Q: The target is a nucleotidyltransferase domain-containing protein from Bacillota.

Target sequence: MRDLSQIKEKIGHLQTFFHQQRQVMTVYIFGSFGTSEQSPLSDIDLAVLFDSNLSLLDELRFAAEVSSVLGRDDVDVINLNKAPVYIQHRAIYSGSRIYEKTPEKTQDFIENVLEEYHDYEFIYRKFQDDCRLGLMEEYLDG

Starting minibinder: MKDLDLLRRYAFRIVRRLANSDSRPLFRFRLEQVIQALEESTDPPERELLKEVLAEMKRAEAERRR

Co-folded model of the target and the binder:
Amino acid sequence: MRDLSQIKEKIGHLQTFFHQQRQVMTVYIFGSFGTSEQSPLSDIDLAVLFDSNLSLLDELRFAAEVSSVLGRDDVDVINLNKAPVYIQHRAIYSGSRIYEKTPEKTQDFIENVLEEYHDYEFIYRKFQDDCRLGLMEEYLDG
Amino acid sequence: MKDLDLLRRYAFRIVRRLANSDSRPLFRFRLEQVIQALEESTDPPERELLKEVLAEMKRAEAERRR
């Protein structure tokens, strides 16, 4: 069970902010924050489903606004529309949903993720780890 | 404080935390996002910011691995 007590009084403010943002459909908090694995270096990781495509700069602006609402500078926002299916699945099943504008959009997203994740759950994890390691070694060593 | 400067400092903070964490899939996803955004961008101030973020990701990862 995720413990959100550190931001509990701010959750209502966040939900109001998300509701005012027309493009925000669903928000999960995931990662180590509020879990037994949380450390002082843990970010607050938010996975957000939008109804439109945002540029990376727009995502950063959104994240800065969330940080302002929370009064914290350790917030990261992951765009679920662009995230690989293993991150989408992590948000749904390891995360906690803290905002939902329309249940139908959330359900459609979850159903699509389940179909894609089921098809790839074994091979996808192994393949992505190998490709990720290779990409990082080639790009970051060069 | 100007809007672009704030975004740069925020992005640098997040990138350095991701590079130092065990969230390797999120770091890779973020790296791919930055590269794609740079390939698609035609706005000079935006391109400059994205190049700075990419350079910071490279530097933070190099420091972590050494």

A: Every structure and outcome here comes from computational prediction, with nothing measured in a lab.

Q: Binder R24 lies against the target's like-charged R132, F29 against target K82, A83, P84 and I87, and E32 has no steady partner. How do R24G, F29L and E32K change affinity?

A: They probably lower it. No reliable bound arrangement emerges. Glycine may loosen the second helix, or leucine underfill the ring's site, but the effects can't be separated.

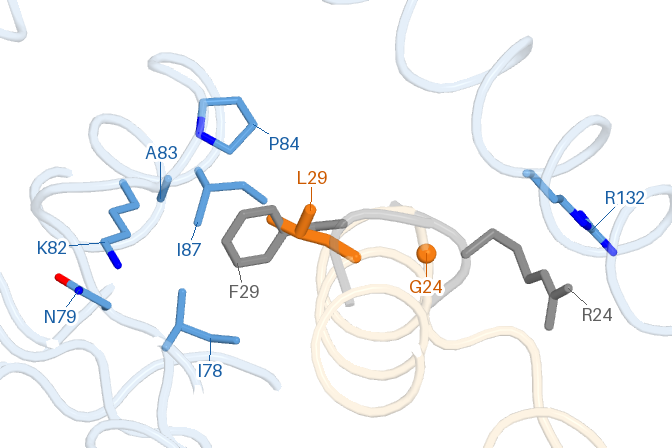
F29L and R24G near target K82, P84 and R132, with old side chains gray, new ones orange and target residues blue. The close-ups each come from a single predicted structure, whose polar contacts are dashed; a bond that most other predictions lack is treated as absent in the text.

Q: Binder I14 touches target D76, and K58 touches target L140. Are I14L and K58D likely to reinforce the interaction?

A: No, they likely undermine it. The model cannot place this mutant confidently, leaving no contacts to explain why.

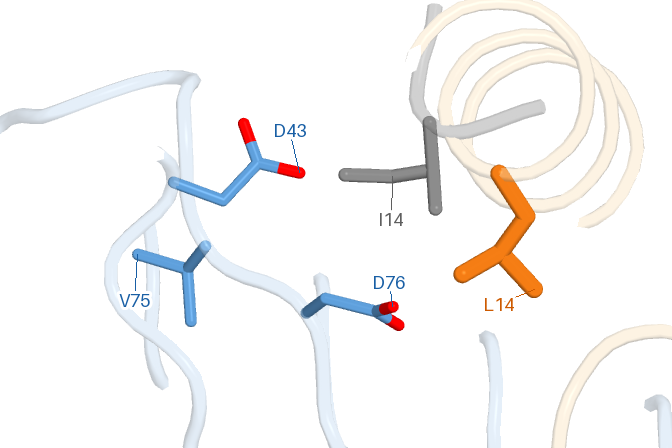
I14L, overlaid on the earlier pose, near target D43, V75 and D76.

Q: Binder Q33 hydrogen-bonds to target E59. What happens to binding with Q33E?

A: It likely stays put. The glutamate pairs with target K82 instead, and the binder shifts, gaining and losing contacts that may cancel out. The starting design remains the incumbent.

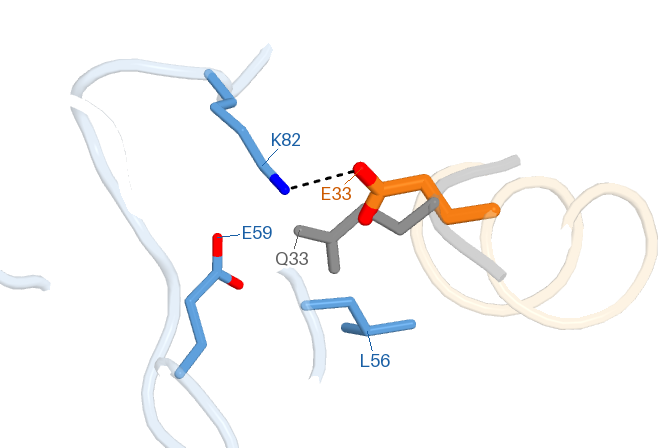
Q33E beside target L56, E59 and K82.

Q: Binder R17 forms a salt bridge with target D43, Q33 bonds to target E59, and E32 is free. After R17M, E32R and Q33M, does binding go down?

A: Yes, it is predicted to, and the docking becomes uncertain. Methionine can replace neither polar link, a plausible cause, though no substitution is isolated.

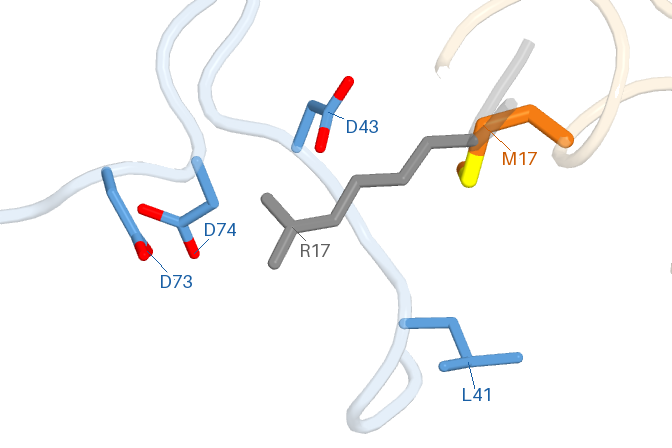
R17M near target D43, D73 and D74.

Q: Binder K2 has no steady contact, and L50 only grazes target L56. Before I order K2M with L50F, does the pair hurt binding?

A: No, it is predicted to help greatly, and this mutant becomes the incumbent. M2 rests on target A64, F50 covers target L56 and L57, and binder Y10 adds contacts with target L60 and A63. Both substitutions plausibly bury more of this hydrophobic helix, so they share the credit.

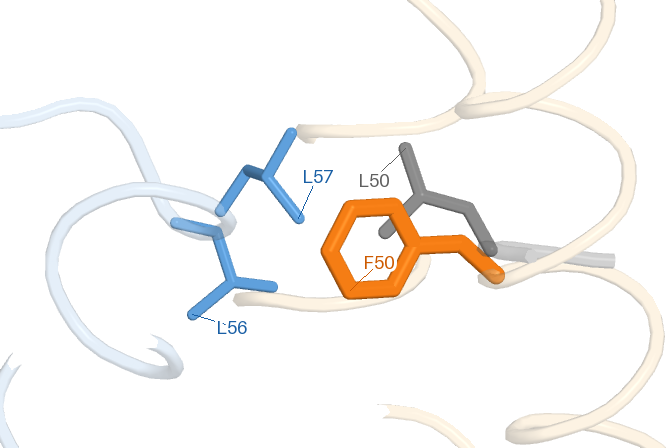
L50F beside target L56 and L57.

Q: Binder Q33 touches target L56 and bonds to E59, while F50 covers target L56 and L57. How do Q33N and F50Y change affinity?

A: They probably lower it sharply, with no dependable pose. Asparagine may fall short of its partner, or tyrosine's hydroxyl may sit poorly among leucines.

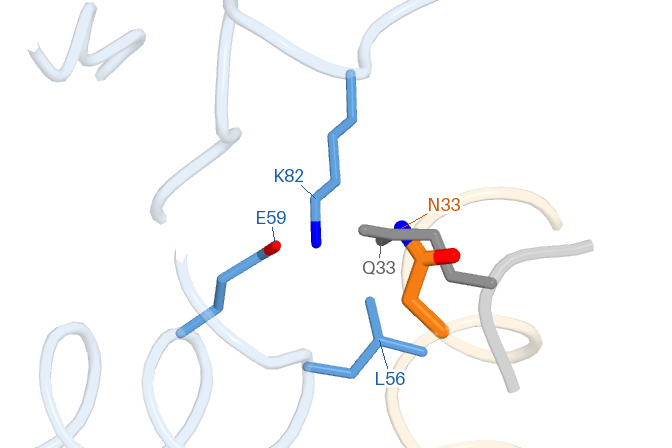
Q33N near target L56, E59 and K82.

Q: Binder A11 meets target L60, and I14 meets target D76. Are A11L and I14R likely to reinforce the interaction?

A: No, they likely undermine it. Yet L11 still touches target L60, and R14 gains a salt bridge to target D43 and a bond to V75's backbone. Binder Y10 leaves target L60, so crowding is possible, but the contacts don't clearly explain the decline.

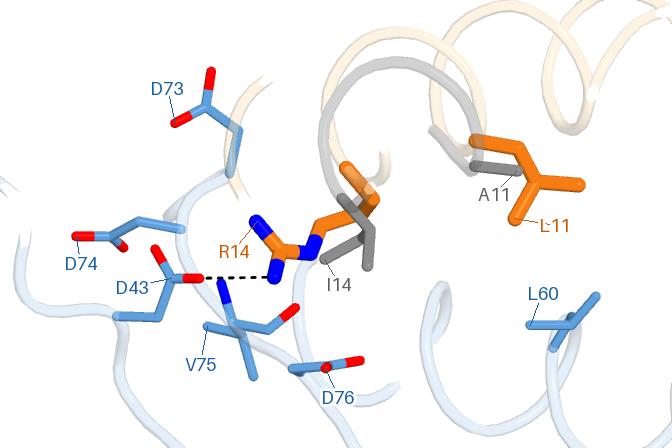
I14R and A11L with target D43, L60 and V75.

Q: Binder R30 makes a salt bridge with target D76 and bonds to V77's backbone. What happens to binding with R30H?

A: It likely goes up, making this the incumbent. H30 hydrogen-bonds to target D76 and lies against it and I78. Binder L18 now reaches target D76 and R17 bonds to target S42's backbone, though Q33 releases target E59. The compact ring probably fits this strand more snugly than arginine.

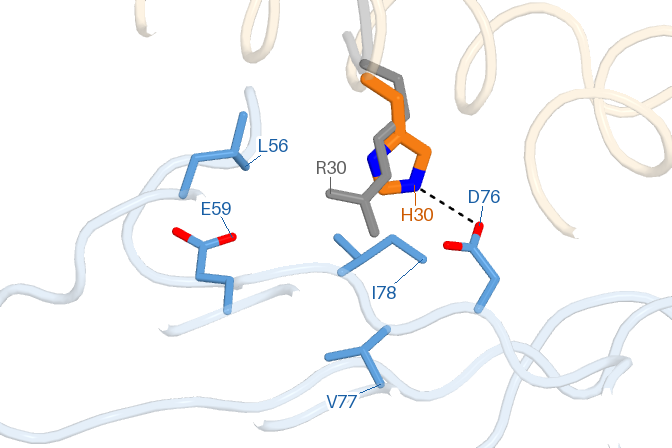
R30H beside target D76, V77 and I78.

Q: Binder R17 engages target P40, S42, D43 and D74; H30 holds target D76 and I78; F50 covers target L56 and L57. After R17Q, H30Y and F50I, does binding go down?

A: Yes, steeply in the prediction, and no convincing complex forms. A charge disappears, one ring grows and another is removed; any could be responsible.

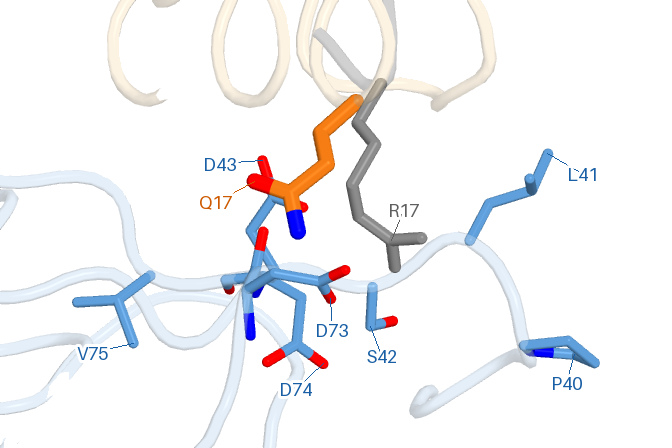
R17Q, overlaid on the earlier pose, near target P40, S42 and D43.

Q: Binder I14 lies along target D74, V75 and D76. Would I14V hurt binding?

A: No, it is predicted to be essentially neutral. Valine keeps only the target D76 contact, suggesting the other two matter little. The incumbent retains isoleucine.

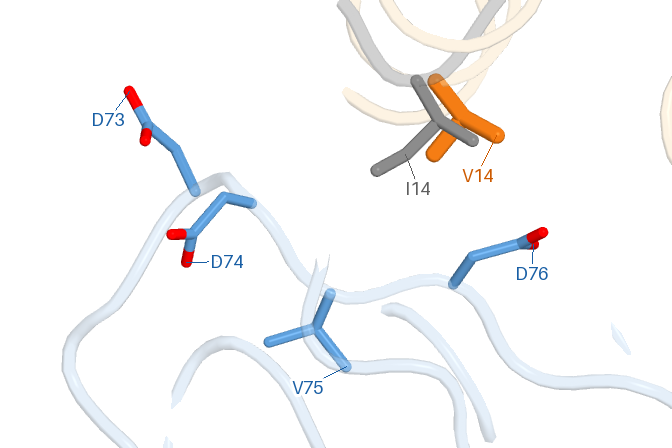
I14V beside target D74, V75 and D76.

Q: Binder D3 has no steady partner, L7 touches target L60 and R61, and L26 touches target F30, I78 and I87. How do D3S, L7I and L26Q change affinity?

A: They probably raise it, and all three carry forward. S3 stays free, I7 keeps both partners, and Q26 keeps target F30 and I78. Binder Y10 and A11 leave target L60, and R13 loses its salt bridge to target D73. These contacts don't account for the gain.

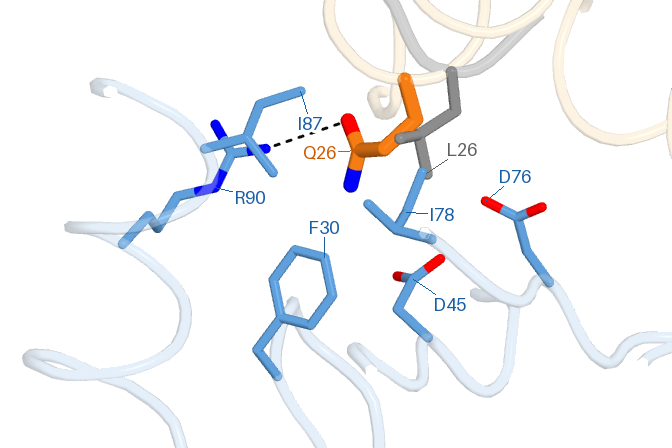
L26Q near target F30, I78 and I87.

Q: Binder N20 brushes target L41, and V53 has no steady contact. Are N20S and V53I likely to reinforce the interaction?

A: No, they likely leave it as is, and the incumbent stands. S20 sits free, I53 just reaches target L60, and binder Q26 leaves target F30. Both substituted positions seem peripheral.

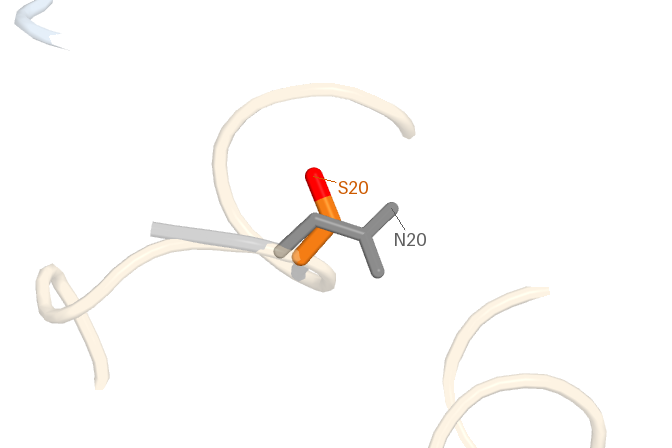
N20S, with no target residue close enough to draw.

Q: Binder Y10 spans target A63, A64 and S67 and bonds to V75's backbone. R13 touches target D73, and R17 engages target S42, D43 and D74. What happens to binding with Y10R, R13K and R17N?

A: It likely goes down. R10 loses target A63 and V75 while bonding to S68, K13 pairs with target D73, and N17 bonds only to that residue's backbone. The new links may not repay losing the ring and the bridge to target D43.

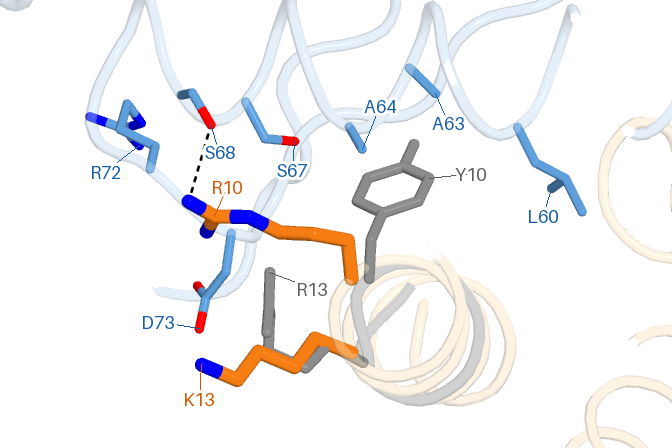
Y10R and R13K near target A63, S67, S68 and D73.

Q: Binder R28 sits against the target's positive R132, and Q33 now only skims target L56 and K82. After R28M and Q33I, does binding go down?

A: No, it is expected to stay level, so neither is kept. M28 removes the like-charge pairing and touches target R132, M136 and L140, while I33 settles against target L56 and K82. Extra hydrophobic contact here apparently adds little.

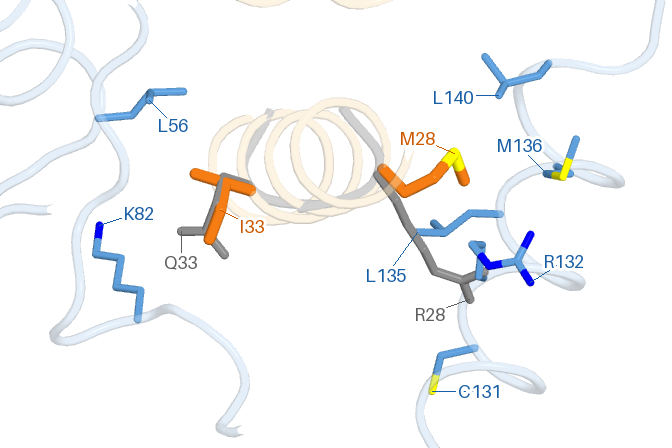
R28M and Q33I with target L56, K82, R132 and M136.

Q: Binder F29 nestles against target I78, K82, A83 and P84, I35 touches target Y139, and L54 has no steady partner. Would F29I, I35F and L54I hurt binding?

A: Yes, predicted binding suffers badly. I29 touches only target P84 and I87, F35 loses target Y139, and I54 stays free. Binder F50 also leaves target L57. Losing the ring at 29 is a suspect, as in the mutant containing F29L, but neither isolates it.

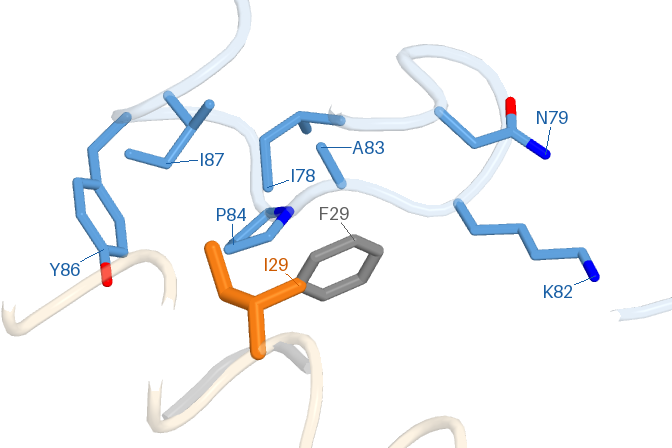
F29I near target I78, K82, P84 and I87.

Q: Binder Y10 contacts target A63, A64, S67 and V75, while R65 has no steady partner. How do Y10K and R65V change affinity?

A: They probably lower it. K10 still reaches all four and V65 none, but binder I14 loses target D74 and V75, amid other shifts. As with arginine at 10, a flexible chain may cover this surface less well than a ring.

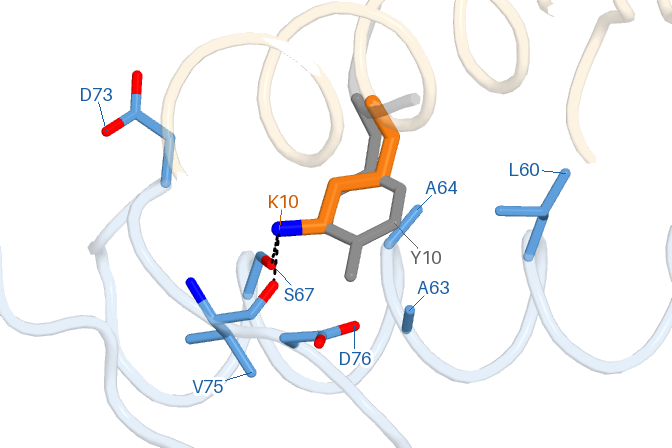
Y10K beside target A63, A64, S67 and V75.

Q: Binder V34 grazes target L56, E61 touches target L140, and R65 is free. Are V34I, E61H and R65Q likely to reinforce the interaction?

A: No, they likely leave it as is. I34 sits more firmly on target L56, while H61 and Q65 hold nothing steadily. Small gains and losses may balance, and the incumbent stays.

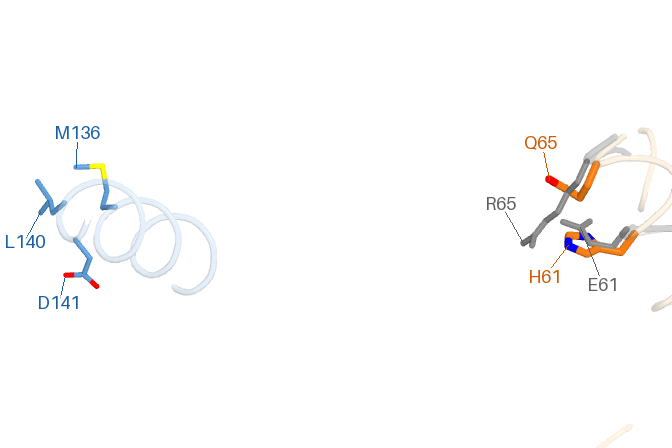
E61H and R65Q near target M136, L140 and D141.

Q: Which design is best overall?

A: The one carrying K2M, D3S, L7I, L26Q, R30H and L50F. It is predicted to bind far better than the start, with a confidently modelled interface.

Final sequence: MMSLDLIRRYAFRIVRRLANSDSRPQFRFHLEQVIQALEESTDPPERELFKEVLAEMKRAEAERRR

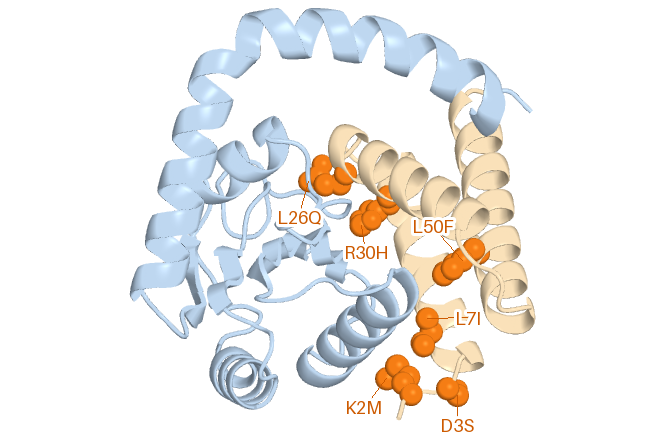
The final complex, target pale blue and binder pale orange, with side chains that differ from the start as orange spheres.

Q: What does this target want from a binder?

A: The predictions favor hydrophobic cover for the target helix from L56 to A64, using binder M2, I7 and F50, with Y10 also bonding to target V75's backbone. On the target's acidic loop and strand, they favor binder R17 pairing with D43, a compact H30 bonding to D76, and isoleucine or valine at binder position 14. Binder F29 supplies a ring against target I78 and K82 to P84.

They discourage replacing binder Y10, R17, F29 or F50, or putting leucine or arginine at 14, although all those substitutions came alongside others. Extra contacts toward target M136 and L140 bring no evident predicted benefit, and a new salt bridge is no guarantee of one.